# Fitting a nanobody to a CD2-associated protein-like target

Oily side chains gain from being hidden from water, while charged ones pay for burial unless they find a partner. How can a binder cover a site where the two kinds sit side by side? Our target is a CD2-associated protein-like sequence from Clupeocephala, possibly a single domain, and our binder is a nanobody. Every structure and outcome here is computed, and none is measured.

Target: MEVLVLLDFEATMSDELTVHVGDVVKNVSKGKEEGWLEGELRGKRGMFPSNFAKEVPVYLIGDSNREPRSMRKCKFPL

Starting nanobody: EVQLVESGGGLVQPGGSLRLSCAASGRTDGTIFYGWFRQAPGKGRELVASIFPIEGSLYYPDSVEGRFTISRDNAKRMVYLQMNSLRAEDTAVYYCAALSYDSSHGLEMYWGQGTQVTVSS

Backbone model:
Amino acid sequence: MEVLVLLDFEATMSDELTVHVGDVVKNVSKGKEEGWLEGELRGKRGMFPSNFAKEVPVYLIGDSNREPRSMRKCKFPL
Amino acid sequence: EVQLVESGGGLVQPGGSLRLSCAASGRTDGTIFYGWFRQAPGKGRELVASIFPIEGSLYYPDSVEGRFTISRDNAKRMVYLQMNSLRAEDTAVYYCAALSYDSSHGLEMYWGQGTQVTVSS
Repeated sequence: MEVLVLLDFEATMSDELTVHVGDVVKNVSKGKEEGWLEGELRGKRGMFPSNFAKEVPVYLIGDSNREPRSMRKCKFPL
Repeated sequence: EVQLVESGGGLVQPGGSLRLSCAASGRTDGTIFYGWFRQAPGKGRELVASIFPIEGSLYYPDSVEGRFTISRDNAKRMVYLQMNSLRAEDTAVYYCAALSYDSSHGLEMYWGQGTQVTVSS
């Protein structure tokens, strides 16, 4: 899973990941705590707040009929 | 792999209109998101319009809703931002961005160089 970061977050602990608006975090999974995700960015892996990012709809190459996860009508968190 | 070039910025009076253009080139067939972002002096970059071209879904924050419109011309590989009823707080550098699959790095965000919009009397 990949997510697009929509709010800047600066890590405050060693297991956190600093992210900025426009970053794409790779290999994202649920973090150890509710409201957190864990993912990889620029060779580092760590946790960041889930409400600072939105899941990117997944499209397989050559499969335009796959329904993406919804981003319709929902506002990005701010 | 995706190159983006913005144009159309400039000086405009409050209440005026401006249309920004973004020319996309390179390997654009894997693009799943286009967006316009802005950054005012001393502030962070913020999203002001986006489109997911496959599903056609659009997003605008409350600060610009009803005033800004994102659109595309897929044949010309152009992305536009129509800005109406401009205000002083809309003064910023505006960036076009594309989220696209790259064969070497997977999903990557690509950015244009930015175009200045100044709203002043």

Numbering runs sequentially along each chain, with no antibody scheme. Every edit is to the binder, and each variant is compared with the baseline, the best design so far. The starting nanobody has no reliable modelled placement on the target.

## The CDR3 and CDR2 loops

What happens when p.Met109Gln puts a polar amide in CDR3? Prediction: the variant is a poorer predicted binder. Neither design docks convincingly, so contacts cannot tell us why.

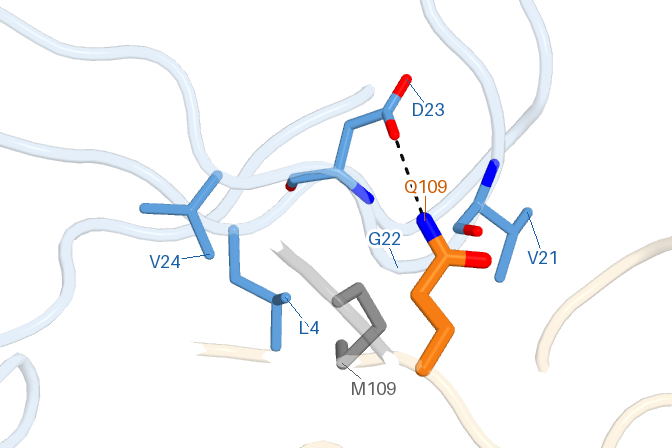
The edit p.Met109Gln near target Leu4, Val21 and Val24, with the old side chain gray, the new one orange and target residues blue. Only one of the repeated predictions is pictured each time, with dashes for its possible hydrogen bonds; only those that persist from model to model count as bonds in the text.

How about p.Ser50Arg in CDR2 with p.His105Leu in CDR3? Prediction: predicted affinity holds about level. With a new positive charge and a new hydrophobic group, the nanobody still finds no settled position.

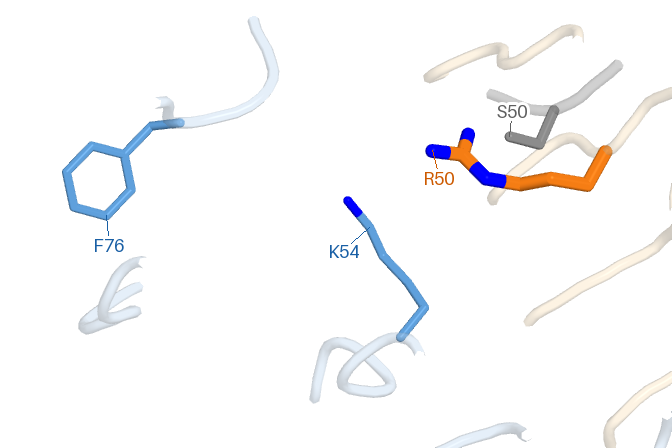
The edit p.Ser50Arg, with target Lys54 and Phe76.

And an acid in CDR3, through p.His105Glu? Prediction: predicted binding is essentially unchanged. The glutamate only grazes target Lys26, perhaps too lightly for the opposite charges to matter.

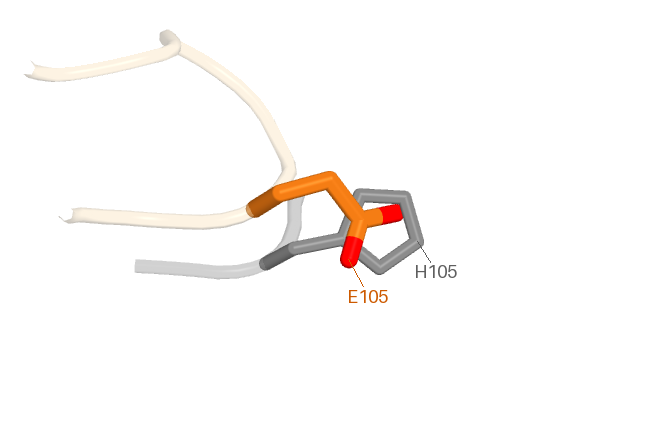
The edit p.His105Glu, with no target residue near enough to draw.

What follows from p.Tyr59Phe in CDR2 with p.Leu99Arg in CDR3? Prediction: a predicted loss. One edit removes a hydroxyl and the other adds a charge, but without a dependable pose the cause stays open.

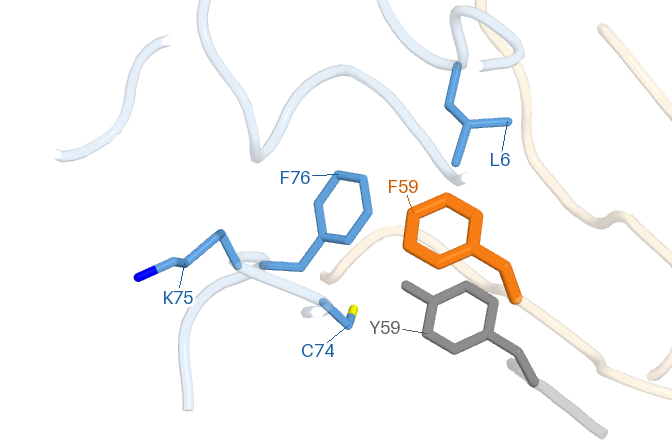
The edit p.Tyr59Phe, with target Leu6, Cys74 and Phe76.

What do p.Phe52Trp in CDR2 and p.Gly106Glu in CDR3 do together? Prediction: predicted affinity rises, and this variant becomes the baseline. A defined pose appears, with binder Trp52 lying against target Lys54 and Pro57, and binder Glu106 forming a salt bridge to target Lys26. A broad indole suits a proline ring and a lysine's hydrocarbon stem, while the acid complements a positive charge. Either edit, or both, could be responsible.

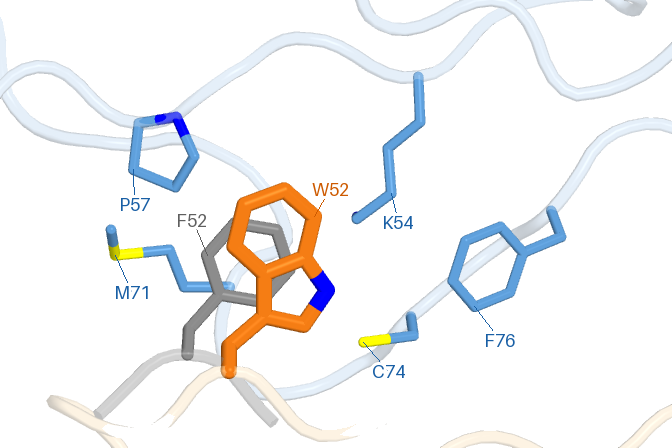
The edit p.Phe52Trp, with target Lys54, Pro57 and Phe76.

## Around CDR2

What comes of pairing p.Trp52Ile with p.Ile54Lys in CDR2? Prediction: the pair is predicted to diminish binding. Binder Trp52 leans on target Lys54 and Pro57, and binder Ile54 on target Tyr59, but neither replacement keeps a lasting contact. The pose moves, and binder Leu107 and Trp111 lose target Val24 and Val21, respectively. Lost hydrophobic packing is a plausible cause.

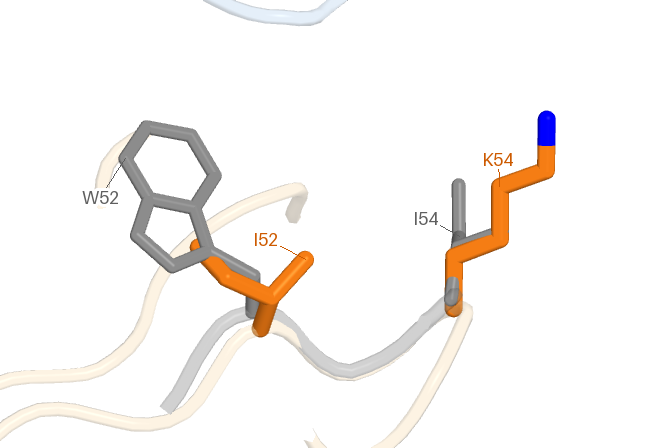
The edits p.Trp52Ile and p.Ile54Lys, with the old binder laid onto the new pose and no target residue near enough to draw.

Where does p.Phe33Lys in CDR1 with p.Ser50Arg in CDR2 take us? Prediction: to a large predicted loss. In the baseline, binder Phe33 rests on target Leu4 and binder Ser50 just brushes target Phe76, but the variant has no trustworthy pose. Both edits bring charge toward oily side chains, which may be costly.

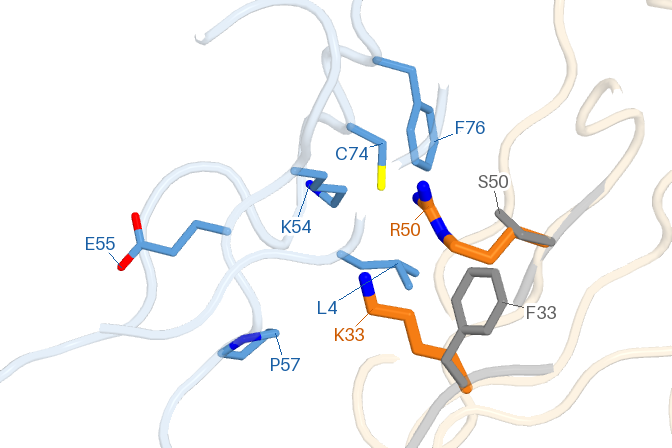
The edits p.Phe33Lys and p.Ser50Arg laid onto the earlier pose, with target Leu4, Lys54 and Phe76.

What about two isoleucines in CDR2, p.Pro53Ile and p.Tyr59Ile? Prediction: this is a better predicted binder, and both edits enter the baseline. Binder position 53 has no persistent contact before or after. Binder position 59 trades target Phe76 for target Lys54 as the pose shifts. Removing proline may free the loop, or the smaller side chain at 59 may fit better; we cannot separate the two.

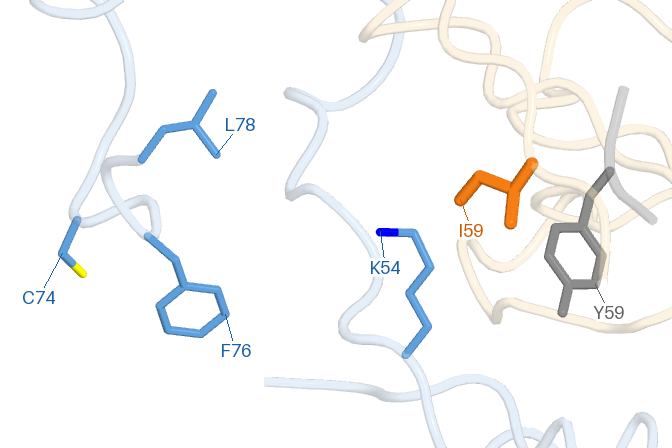
The edit p.Tyr59Ile, with target Lys54, Cys74 and Phe76.

## The loops facing target Leu4 and Pro57

What if p.Glu55Val in CDR2 accompanies p.Leu99Val in CDR3? Prediction: predicted affinity falls sharply. Baseline binder Glu55 packs against target Pro57, and binder Leu99 against target Leu4, whereas the variant cannot be placed with confidence. Valine is shorter than either and may not reach these partners.

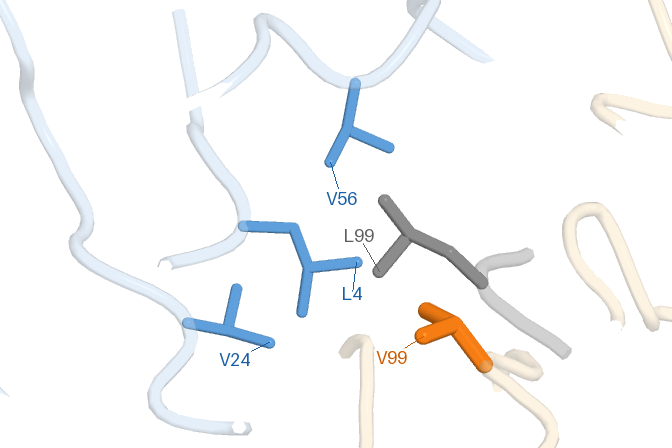
The edit p.Leu99Val, with target Leu4, Val24 and Val56.

How does p.Glu55Asp in CDR2 fare with p.Leu107Arg in CDR3? Prediction: a predicted loss. The aspartate keeps the charge but loses target Pro57. Binder Leu107 covers target Val24 and Val56; arginine retains only the latter, adding a hydrogen bond to the backbone of target Pro57. In the shifted pose binder Trp52 also reaches target Val56, but these additions apparently do not repay the lost packing.

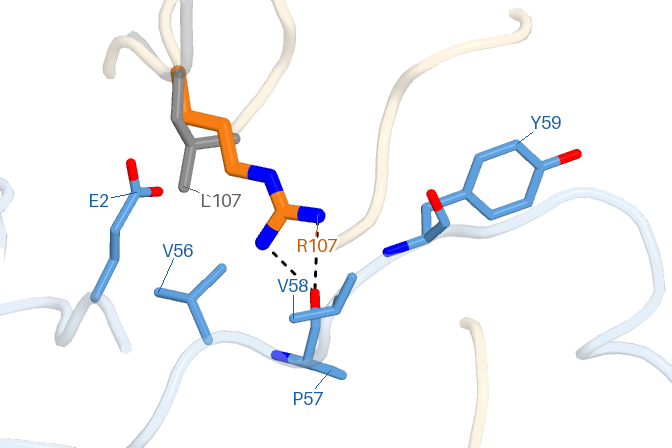
The edit p.Leu107Arg near target Glu2, Val56 and Pro57, with the old binder laid onto the new pose.

What does p.Trp52Met do alone in CDR2? Prediction: it makes a poorer predicted binder. Methionine keeps target Lys54 and Pro57 but misses target Leu4, which the tryptophan also touches. As the pose adjusts, binder Ile32 gains target Val56 and binder Leu107 loses target Val24. This single edit suggests that the ring's breadth matters, beyond being hydrophobic.

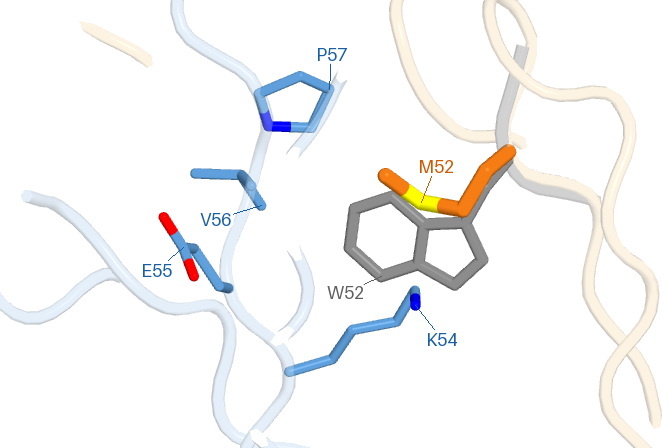
The edit p.Trp52Met near target Lys54, Val56 and Pro57, with the old binder laid onto the new pose.

What of two aromatics, p.Glu55Phe in CDR2 and p.Met109Tyr in CDR3? Prediction: they are predicted to diminish binding greatly. Binder Glu55 meets target Pro57, and binder Met109 lies over target Leu4 and Gly22; with the rings, no credible pose remains. Rigid bulk may fit poorly where flexible chains sit.

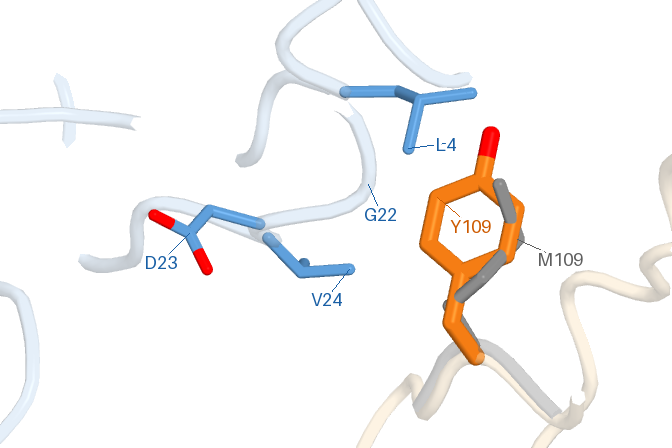
The edit p.Met109Tyr laid onto the earlier pose, with target Leu4, Gly22 and Val24.

How do the CDR2 neighbours p.Ile54Lys and p.Glu55Thr behave? Prediction: predicted affinity falls. Binder Ile54 packs against target Pro57 and Tyr59, while lysine only skims that tyrosine. Threonine gives up the glutamate's contact with target Pro57, and the repositioned binder Trp52 exchanges target Lys54 for Val56. The loop seems to lose its hold around the proline.

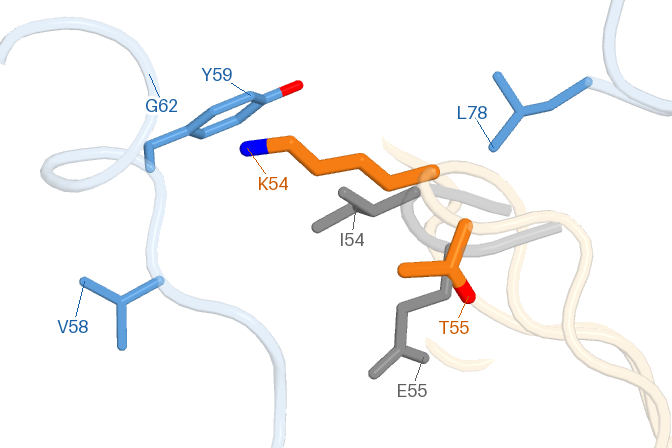
The edits p.Ile54Lys and p.Glu55Thr near target Val58 and Tyr59, with the old binder laid onto the new pose.

What results from p.Ile59Met in CDR2 with p.Leu99Glu in CDR3? Prediction: a poorer predicted binder. Methionine keeps target Lys54 and adds target Phe76, and glutamate touches target Leu4 as leucine does. The pose shifts, bringing binder Phe33 to target Leu6 and binder Met109 to target Val21. The added contacts do not explain the loss, though an acid against leucine may pay for shedding its water.

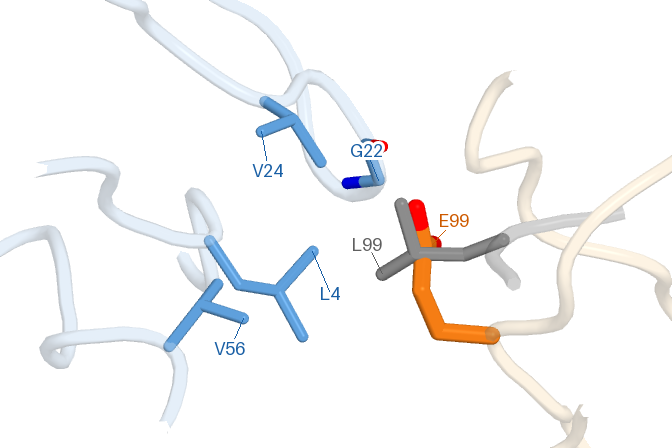
The edit p.Leu99Glu, with target Leu4, Val24 and Val56.

## CDR1 and CDR3

What happens with p.Phe33Lys in CDR1 and p.Leu107Phe in CDR3? Prediction: a steep predicted loss. Binder Phe33 covers target Leu4, and binder Leu107 covers target Val24 and Val56, but the variant has no reliable placement. Both variants with lysine at binder position 33 lose their pose, which casts suspicion on it, although neither tests it alone.

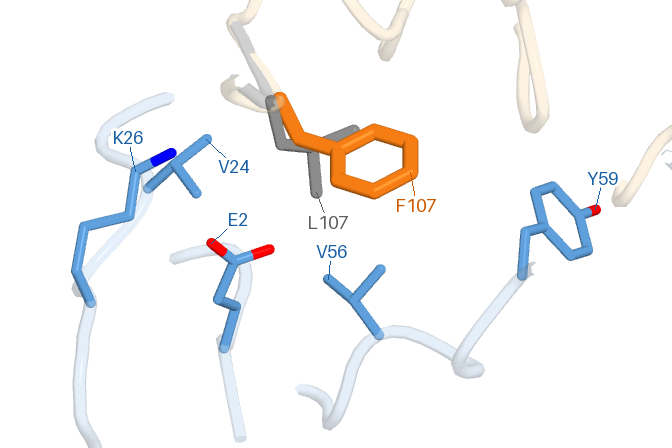
The edit p.Leu107Phe laid onto the earlier pose, with target Val24, Lys26 and Val56.

What does a small amide in CDR1, p.Ile32Asn, bring? Prediction: it is predicted to boost binding, and it joins the baseline. Isoleucine hardly reaches target Val56 and Tyr59, whereas asparagine packs against both. In the new pose, binder Trp52 gains target Val56, binder Glu55 forms a salt bridge with target Lys54, and binder Leu58 meets target Met71. The benefit may come from reseating the whole nanobody as much as from local fit.

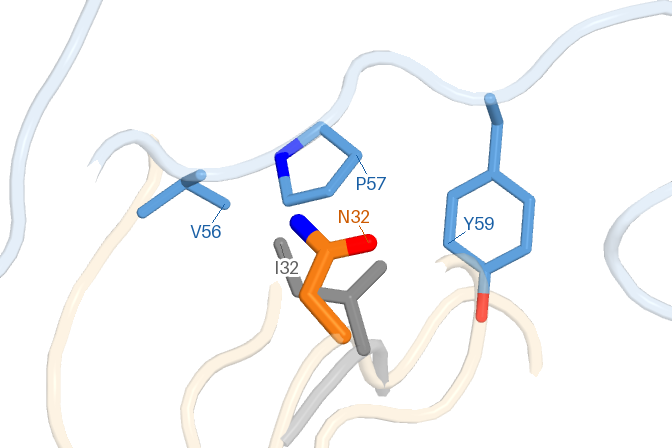
The edit p.Ile32Asn near target Val56, Pro57 and Tyr59, with the old binder laid onto the new pose.

And swapping isomers in CDR3, with p.Leu107Ile? Prediction: predicted affinity stays about the same, so the baseline stands. Isoleucine keeps target Glu2, Val56 and the backbone hydrogen bond to target Lys26, but drops target Val24. Binder Tyr101 gains target Tyr59, binder Trp111 gains target Gly22, and binder Glu108 pairs with target Lys26. Meanwhile binder Trp52 leaves target Val56, and binder Glu106 escapes the like charge of target Glu2. These changes appear to cancel.

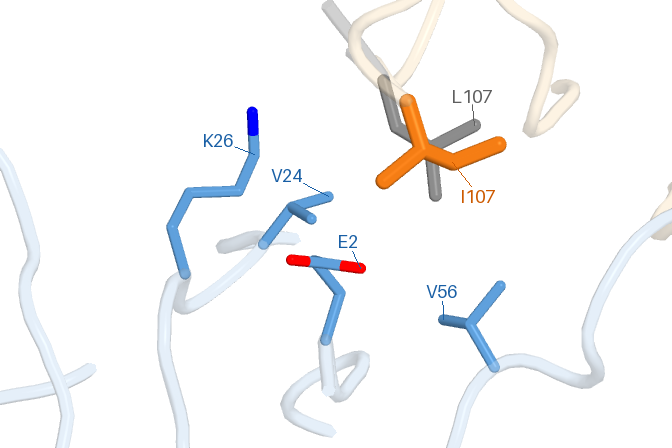
The edit p.Leu107Ile, with target Glu2, Val24, Lys26 and Val56.

## The whole interface

The best design carries p.Ile32Asn, p.Phe52Trp, p.Pro53Ile, p.Tyr59Ile and p.Gly106Glu. It is a far better predicted binder than the start, though its modelled interface is only moderately certain.

Best design: EVQLVESGGGLVQPGGSLRLSCAASGRTDGTNFYGWFRQAPGKGRELVASIWIIEGSLIYPDSVEGRFTISRDNAKRMVYLQMNSLRAEDTAVYYCAALSYDSSHELEMYWGQGTQVTVSS

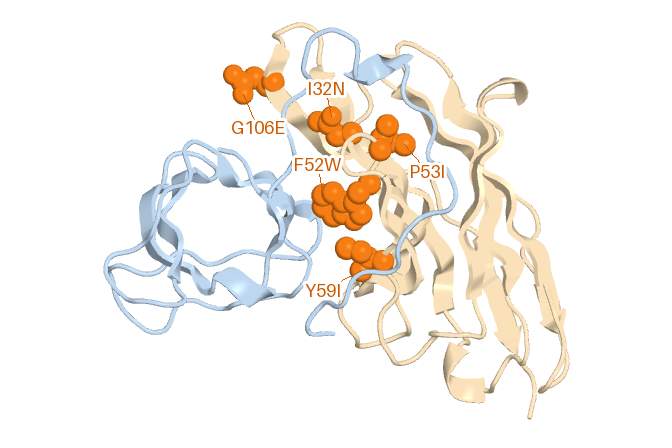
The final complex, with the target pale blue, the binder pale orange and side chains that differ from the start as orange spheres.

So what does this target want? The predictions favor hydrophobic cover for target Leu4, Val24, Val56 and Pro57, supplied by binder Phe33, Ile54, Leu99, Leu107, Met109 and the broad ring of Trp52. Isoleucine serves about equally at binder position 107, and asparagine is preferred to isoleucine at 32, beside target Val56 and Tyr59.

Around that patch, the favored design sets acids against lysines: binder Glu55 with target Lys54, Glu106 with target Lys26, and framework Asp62 and Glu65 with target Lys75 and Lys73. Binder Leu58 makes backbone hydrogen bonds to target Arg72 and Cys74, while binder Ile59 packs against target Lys54, Cys74 and Phe76. The framework acids and Leu58 go untested.

The predictions argue against shrinking binder Trp52, replacing Glu55, or putting charge at binder positions 33, 54, 99 and 107. Only the first rests on an isolated edit, so the others remain inferences from paired changes.